The target is the UPF0102 protein EV698_0134 from Pseudomonadota.

Target sequence: MSQTSQDKGAAAEEDALRYLQREGLRLRARNFRIRRGEIDLIMEDSGEIVFVEVRARTPSRFGDGIDSITSAKKRRLIAAAKAWLQRQRNEPMTRFDVIAVTPGSHQVEWIRDAFHADE

Starting nanobody, numbered sequentially rather than by an antibody scheme: QVQLVESGGGLVQAGDSLRLSCAASGRTFSRYSYGWFRQALGKEREFVAVITGLLGNAYYTDSVKGRFTISRDNAKNTVYLQMNSLKPEDTAVYYCARLERGAYSYSTSPSDYDYWGQGTQVTVSS

Predicted starting complex, target first:
Amino acid sequence: MSQTSQDKGAAAEEDALRYLQREGLRLRARNFRIRRGEIDLIMEDSGEIVFVEVRARTPSRFGDGIDSITSAKKRRLIAAAKAWLQRQRNEPMTRFDVIAVTPGSHQVEWIRDAFHADE
Amino acid sequence: QVQLVESGGGLVQAGDSLRLSCAASGRTFSRYSYGWFRQALGKEREFVAVITGLLGNAYYTDSVKGRFTISRDNAKNTVYLQMNSLKPEDTAVYYCARLERGAYSYSTSPSDYDYWGQGTQVTVSS
């Protein structure tokens, strides 16, 4: 009946995964973690590796509902991305995307190339 | 849109060193791999070196391994080619280029690069 925040996060991640798969991306890993970082989804898009952060859409005074990713969160994502890449046999091209999921509606906003490692 | 501007070329003697610089415009520098190519008179443009975006790994053509070092400074949006122990056969116009996005983070083929600088002449006298 009631859901924990983990259950709600898992539902949002599943919505994001289904959306990206419908867009033609292939799942490589999910919930990849190291001591200093984590990545919700790691996808492949025509050979490019896409590191995906899944977030709930947040209401804002401007109506878009998406907050900027903090510098601390970016550092954690980048650290995990580098760790994952170092385990690979090749060195693919990479990007960082954000999926914002509207709670309750399963609506997804896909922000390609949301940030860069040197931001 | 990206512009690439090479500098640091010149006339040197065999055994000398030179450092080439490539200044890149734009906000996406760290996302891309950048390469150096060279073209000697009467020859096709050939791959020299490439440095990858995220991990910063470097790859070289065999004839320059151990003598040339590619590096990048993301804070300055600049790629470098340190050329040591120069030989007359290193004489060429050197071009900086940005790798087009694709499956892999490096390529030795000029056709995979989408932006090119105008080049800088390196001449090594015997």

All structures and outcomes here are computed predictions, and none has been checked by experiment.

## Step 1: Leu55Ala

Leu55Ala shortens a hydrophobic side chain in the binder's CDR2. The starting design is the template, and it has no reliable placement on the target, so Leu55 has no known partners. The variant ranks worse. Its placement is just as uncertain, so contacts cannot explain the drop.

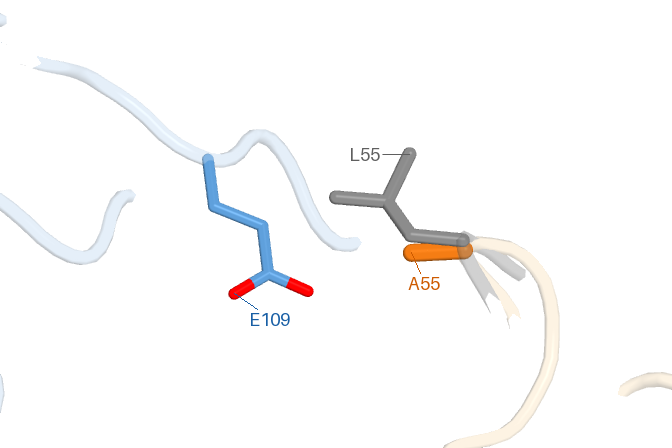
Leu55Ala near target Glu109, with the old binder overlaid on the new pose, the old side chain gray, the new one orange and target residues blue. Dashes in these pictures mark polar contacts in a single prediction; the description keeps to bonds found in a majority of the models.

## Step 2: Arg31Gln, Thr52Arg, Arg101Lys

Arg31Gln removes a positive charge from CDR1, Thr52Arg adds one to CDR2, and Arg101Lys keeps one in CDR3. None of the old residues has a dependable contact. The set is predicted to be deleterious, and the redistributed charges leave the binding site unresolved.

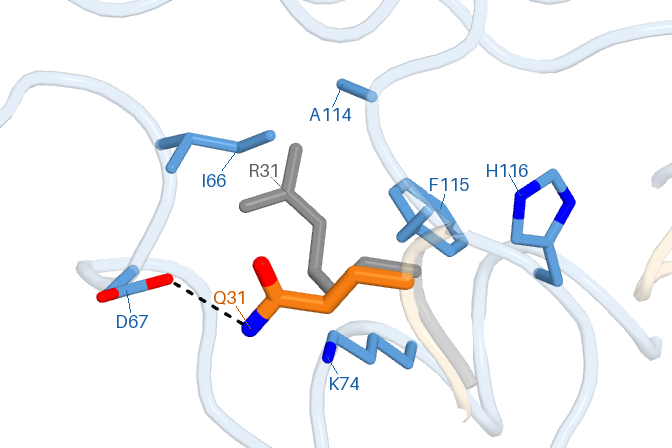
Arg31Gln near target Asp67, Lys74, Phe115 and His116, with the old binder overlaid on the new pose.

## Step 3: Leu54Trp, Arg101Gln, Tyr104Thr

Leu54Trp enlarges a CDR2 side chain, while Arg101Gln and Tyr104Thr put smaller, neutral polar groups in CDR3. What the original residues touch is unknown. Together the mutations rank worse, with no trustworthy complex to suggest why.

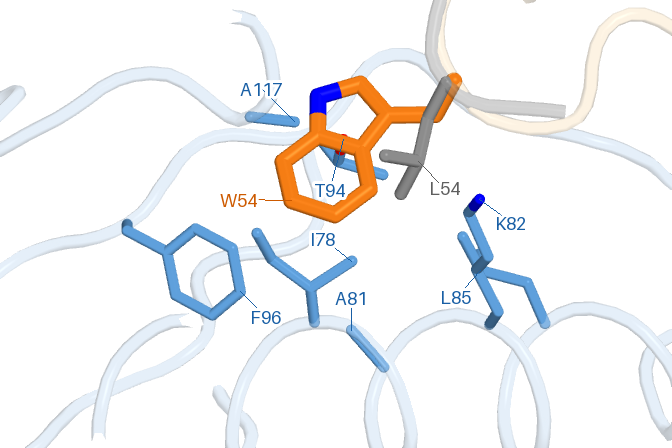
Leu54Trp with target Ile78, Ala81, Lys82, Leu85 and Phe96.

## Step 4: Arg31Lys, Arg101Leu, Ser105Thr

Two conservative mutations, Arg31Lys in CDR1 and Ser105Thr in CDR3, accompany Arg101Leu, which trades charge for hydrophobicity. Again the old residues have no established partners. The combination is predicted to be harmful, and the binder remains unplaced.

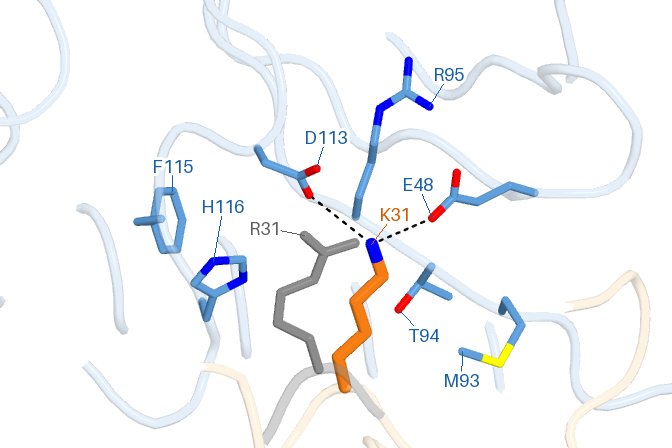
Arg31Lys with target Glu48, Arg95, Asp113 and His116.

## Step 5: Arg101Glu, Gly102Lys, Tyr104Trp

Within CDR3, where no contacts can yet be assigned, Arg101Glu reverses a charge, Gly102Lys replaces a flexible glycine with a long basic residue, and Tyr104Trp enlarges a ring. This variant ranks below the template. Its docking is too uncertain to interpret.

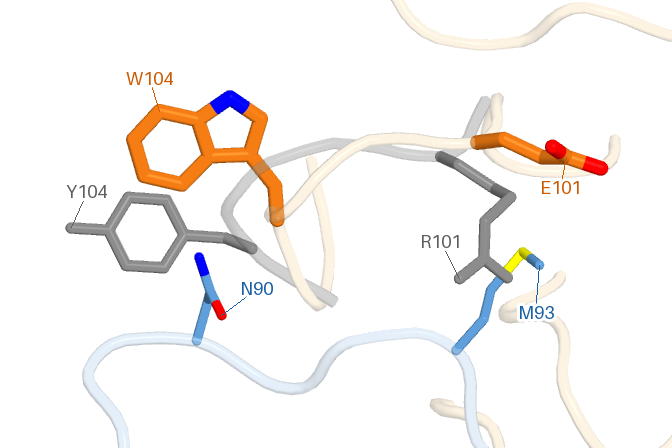
Arg101Glu and Tyr104Trp near target Asn90 and Met93, with the old binder overlaid on the new pose.

## Step 6: Glu100Tyr, Arg101Asp, Tyr104Phe

Glu100Tyr and Arg101Asp turn an acidic-basic pair in CDR3 into an aromatic-acidic one, and Tyr104Phe removes a hydroxyl. The original side chains have no defined neighbors on the target. The predicted effect is deleterious, and no credible interface appears.

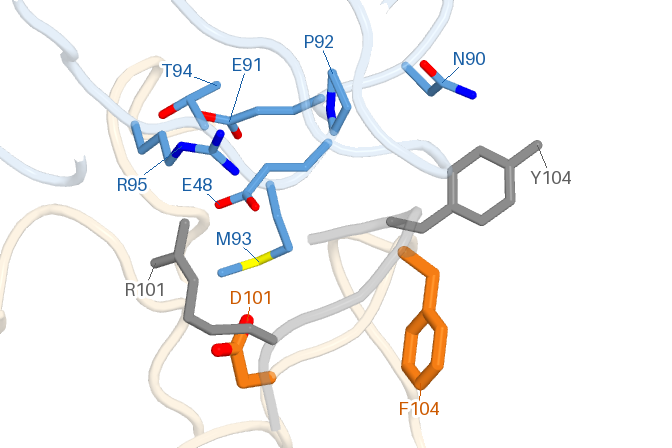
Arg101Asp and Tyr104Phe with target Glu48 and the stretch from Asn90 to Arg95.

## Step 7: Asn57His, Arg101Thr, Ala103Gln

Asn57His adds a ring to CDR2, while in CDR3 Arg101Thr removes a charge and Ala103Gln adds an amide. The old contacts are undetermined. The variant ranks worse and finds no settled position. Every change at binder position 101 so far has come with other mutations, so these losses do not show that arginine is required.

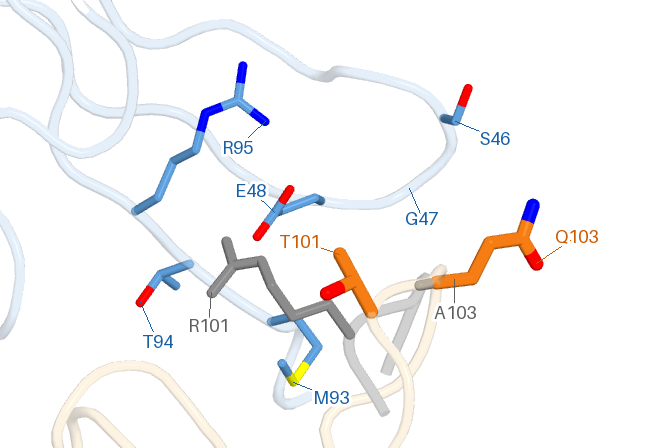
Ala103Gln and Arg101Thr with target Ser46, Gly47, Glu48, Met93 and Arg95.

## Step 8: Tyr104Asp, Ser105Gly, Tyr106Arg

Tyr104Asp, Ser105Gly and Tyr106Arg replace two CDR3 aromatics with charged residues and make the link between them more flexible. None of the old residues has a reliable partner. The variant ranks far better and becomes the template.

The binder now has a defined position against a target loop. Its Gly105 forms a backbone-to-backbone hydrogen bond with target Glu91, its Arg106 rests against that same glutamate, and its Asp104 grazes target Asn90 and Glu91. A less bulky, more pliable CDR3 may let the two backbones meet, although no single mutation can take the credit.

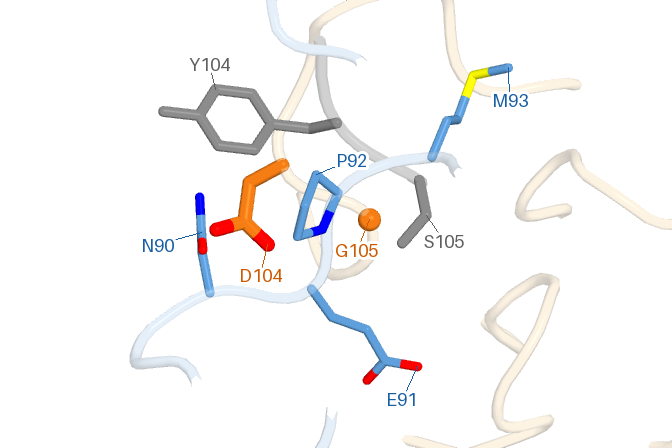
Ser105Gly and Tyr104Asp with target Asn90, Glu91, Pro92 and Met93.

## Step 9: Tyr32Asn, Leu54Gly, Arg101Trp

The mutations are Tyr32Asn, Leu54Gly and Arg101Trp, one in each CDR. Binder Tyr32 lies against target Met93, and binder Leu54 nestles among target Ala81, Lys82, Leu85 and Thr94, largely on a helix. Binder Arg101 makes a salt bridge with target Glu48, close to the like charge of target Arg95.

The set is predicted to be strongly harmful, and the defined pose is lost. Giving up hydrophobic packing and a salt bridge together is a plausible cause, but their shares cannot be separated.

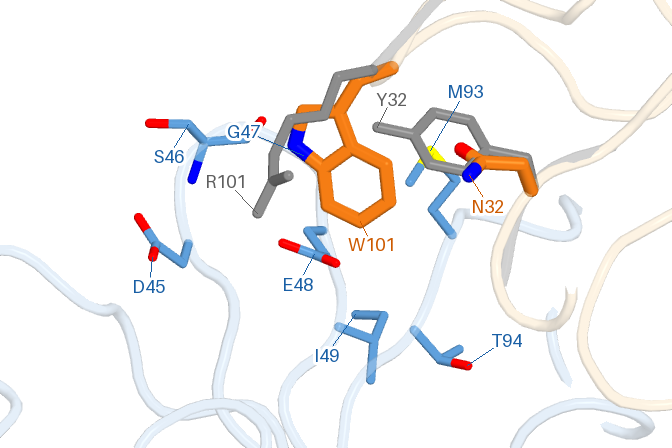
Arg101Trp and Tyr32Asn near target Gly47, Glu48, Met93 and Thr94, with the variant overlaid on the earlier pose.

## Step 10: Ala103Tyr

Ala103Tyr puts a large ring at a CDR3 position where alanine makes no consistent contact with the target. On its own, it ranks far worse, and the binder can no longer be placed reliably. Lost contacts do not explain this. The ring may alter the shape of CDR3 in this template, a reminder that residues outside the interface can still matter.

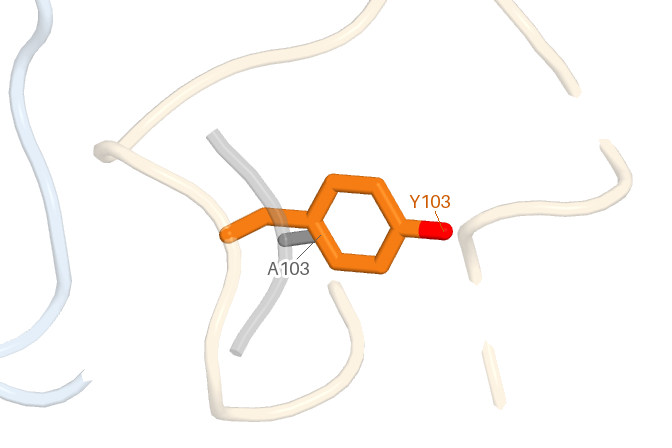
Ala103Tyr, with the variant overlaid on the earlier pose and no target residue close enough to draw.

## Step 11: Asn57Ser, Gly105Ser, Arg106Tyr

Asn57Ser shortens a CDR2 residue, while Gly105Ser and Arg106Tyr restore the starting residues in CDR3. All three positions meet target Glu91: Asn57 through a hydrogen bond, Gly105 through its backbone, and Arg106 by packing.

The change is predicted to be strongly deleterious, and the docking becomes uncertain again. Disturbing Glu91's partners in two CDRs at once probably loosens an anchor, and the remaining binder Asp104 does not hold the pose.

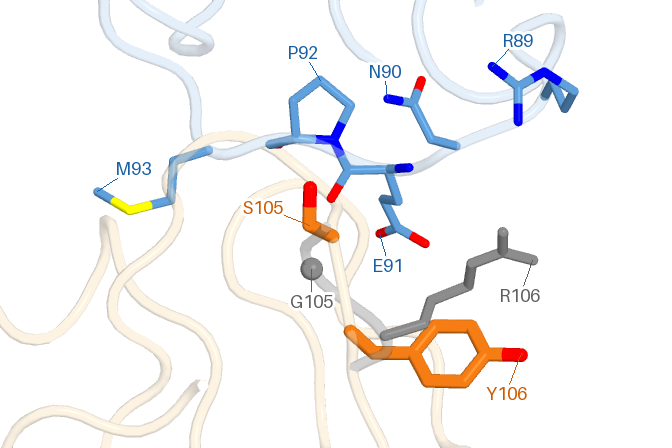
Arg106Tyr and Gly105Ser near target Arg89 through Met93, with the variant overlaid on the earlier pose.

## Step 12: Tyr32Ala, Gly105Ala, Asp112Tyr

This step combines Tyr32Ala in CDR1 with Gly105Ala and Asp112Tyr in CDR3. Tyr32 covers target Met93, Gly105 bonds to the backbone of target Glu91, and Asp112 has no regular partner.

The variant ranks worse, though it keeps a defined pose. Binder Ala32 only brushes Met93, Ala105 only brushes Glu91, and Tyr112 stays out of contact. Binder Arg31 gains a hydrogen bond to the backbone of target Thr94, apparently too little to offset the lost packing and backbone pairing.

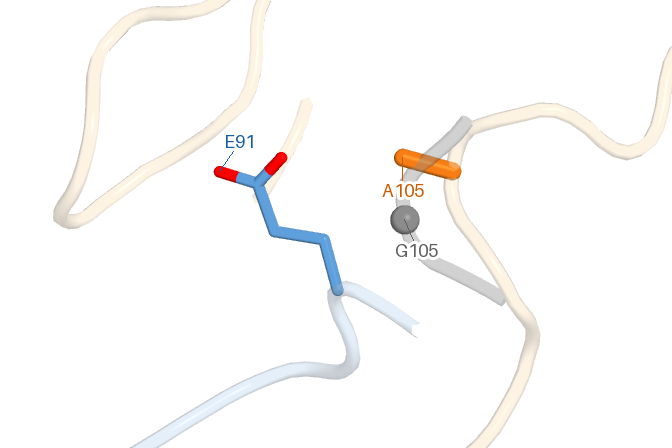
Gly105Ala beside target Glu91.

## Step 13: Ser30Ala, Thr52Val, Gly102Asp

Ser30Ala and Thr52Val remove hydroxyls from CDR1 and CDR2, and Gly102Asp adds a negative charge to CDR3. Thr52 hydrogen-bonds to target Glu91 and lies against it. Ser30 lightly touches target His116 and Asp118, as Gly102 does target Ser46, Gly47 and Met93.

These mutations are predicted to be very harmful, and no dependable pose survives. Valine has threonine's shape but cannot donate its side-chain hydrogen bond, while aspartate might crowd position 102 or repel the nearby target Glu48. Either could contribute.

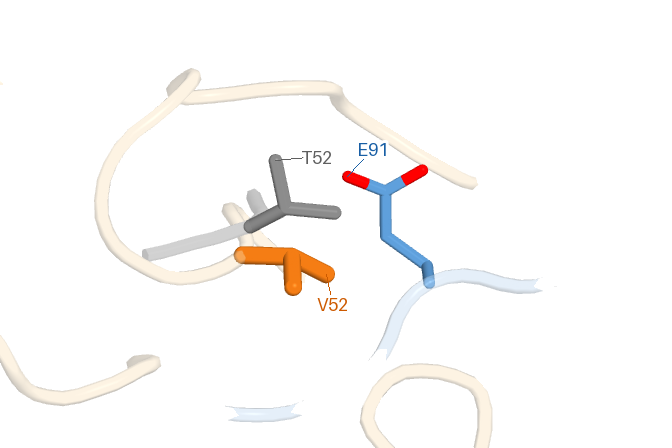
Thr52Val beside target Glu91.

## Step 14: Leu54Tyr

Leu54Tyr changes only the CDR2 leucine that fits among target Ala81, Lys82, Leu85 and Thr94. It ranks far worse, and the predicted complex loses its definition. This patch likely suits a compact aliphatic side chain better than a long, rigid ring with a polar tip. The tryptophan and glycine variants fit that reading, though both carried other mutations.

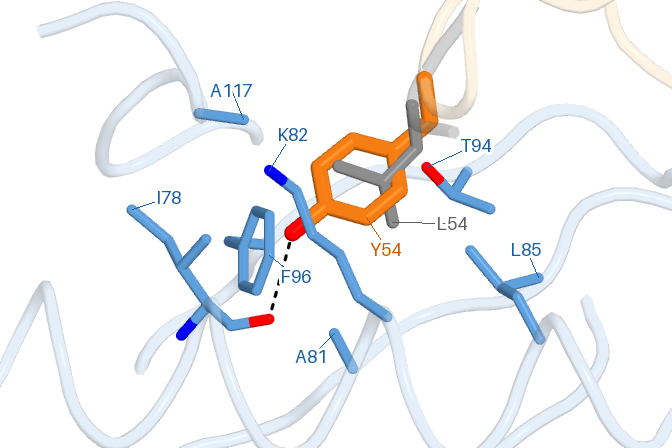
Leu54Tyr with target Ala81, Lys82, Leu85, Thr94 and Phe96.

## Step 15: Arg31His

Arg31His replaces a CDR1 arginine that forms a salt bridge with target Asp113. The mutation is predicted to be beneficial and is carried into the template.

Binder His31 sits against target Arg95 and His116, and hydrogen-bonds to His116 and to the backbone of target Phe115. Binder Thr28 also settles against His116. These contacts seem to outweigh the salt bridge here, and a mostly neutral ring can approach Arg95 with little repulsion.

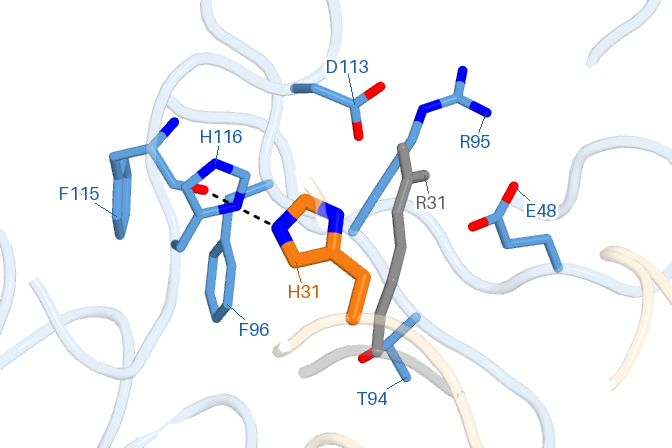
Arg31His with target Arg95, Asp113, Phe115 and His116.

## Step 16: Asn57Tyr

Asn57Tyr enlarges a CDR2 residue that both hydrogen-bonds to target Glu91 and sits snugly against it. The result ranks far below the template. Binder Tyr57 makes only glancing contact with target Gln86 and Glu91, and the hydrogen bond is gone. Asparagine probably holds its donor at a suitable distance, whereas tyrosine's hydroxyl lies much farther from the backbone.

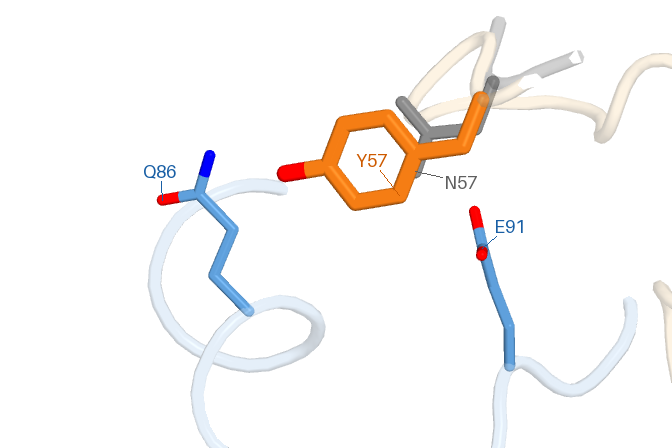
Asn57Tyr with target Gln86 and Glu91.

## Step 17: His31Arg, Ser33Pro, Asp114Gly

His31Arg restores the original CDR1 arginine, alongside Ser33Pro in the same loop and Asp114Gly in CDR3. His31 engages target Arg95, Phe115 and His116. Ser33 just reaches target Met93, and Asp114 has no lasting contact.

The trio is predicted to be helpful and becomes the template. Binder Pro33 presses against Met93, while Gly114 remains out of contact. Binder Arg31 forms salt bridges with target Glu48 and Asp113, taking them over from binder Arg101, along with the unfavorable closeness to target Arg95.

Proline may add hydrophobic contact and stiffen CDR1, but no variant isolates it. Since histidine outranked arginine in step 15, the preference at position 31 may depend on the rest of the binder, or the other mutations may supply the gain.

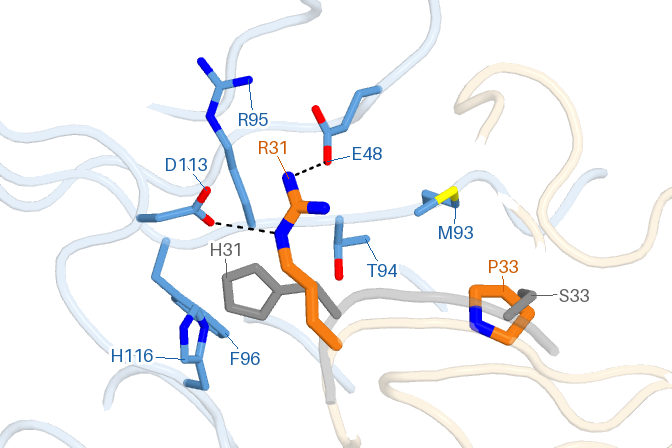
His31Arg and Ser33Pro with target Glu48, Met93, Arg95 and Asp113.

## Step 18: Tyr32Ser, Ala103Tyr, Gly105Ser

Tyr32Ser in CDR1 comes with Ala103Tyr and Gly105Ser in CDR3. Tyr32 lies against target Met93, Ala103 now skims target Gly47 and Pro92, and Gly105 pairs with the backbone of target Glu91.

The variant ranks worse. Binder Ser32 retains only slight contact with Met93, and Tyr103 merely grazes Pro92 and Met93. Ser105 keeps the backbone pairing and adds hydrogen bonding and packing with Glu91. Binder Asp104 and Arg106 also gain contact with Glu91, and Arg101 replaces Arg31 near target Arg95.

Reduced packing on Met93, also seen in step 12, may outweigh these gains. Tyr103 could contribute too, although this time the pose survives it.

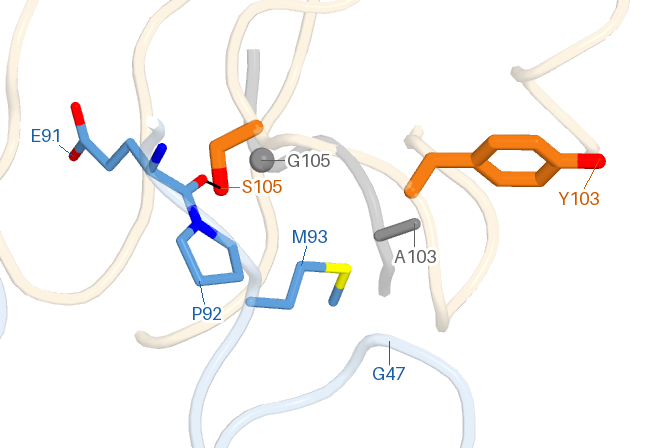
Gly105Ser and Ala103Tyr with target Gly47, Glu91, Pro92 and Met93.

## What the predictions favor

The best design comes from step 17. It carries Ser33Pro, Tyr104Asp, Ser105Gly, Tyr106Arg and Asp114Gly, ranks far better than the start, and has a confidently predicted interface.

Final sequence: QVQLVESGGGLVQAGDSLRLSCAASGRTFSRYPYGWFRQALGKEREFVAVITGLLGNAYYTDSVKGRFTISRDNAKNTVYLQMNSLKPEDTAVYYCARLERGADGRSTSPSDYGYWGQGTQVTVSS

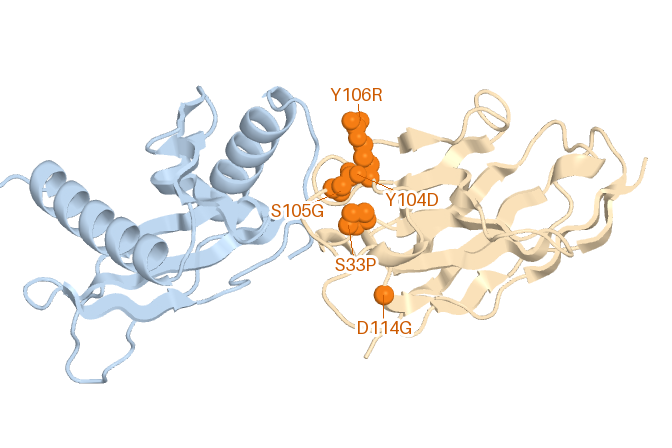
The whole final complex, with the target pale blue, the binder pale orange and side chains that differ from the start as orange spheres.

The predictions favor surrounding target Glu91 with hydrogen-bond donors: binder Thr52, Asn57 and Tyr59. They also favor a CDR3 that comes close enough for backbone pairing, binder Gly105 with target Glu91 and binder Gly102 with target Met93. Serine can preserve the pairing at 105, but no variant replacing that glycine ranks better. Binder Asp104 and Arg106 arrive with Gly105, and their separate value is unknown.

Hydrophobic packing supports this polar core. Binder Leu54 and Leu55 cover the target helix around Lys82 and Leu85, with Leu54 reaching target Phe96, while binder Tyr32 and Pro33 cover target Met93. Binder position 31 can use arginine to pair with target Glu48 and Asp113, or histidine to engage target His116. Nearby, binder Thr28 rests on His116 and binder Ser30 hydrogen-bonds to target Asp118.

The clearest things to avoid, each supported by a single mutation, are tyrosines at binder positions 54, 57 and 103. With less certainty, the predictions also disfavor shrinking binder Tyr32 or removing the donors around target Glu91.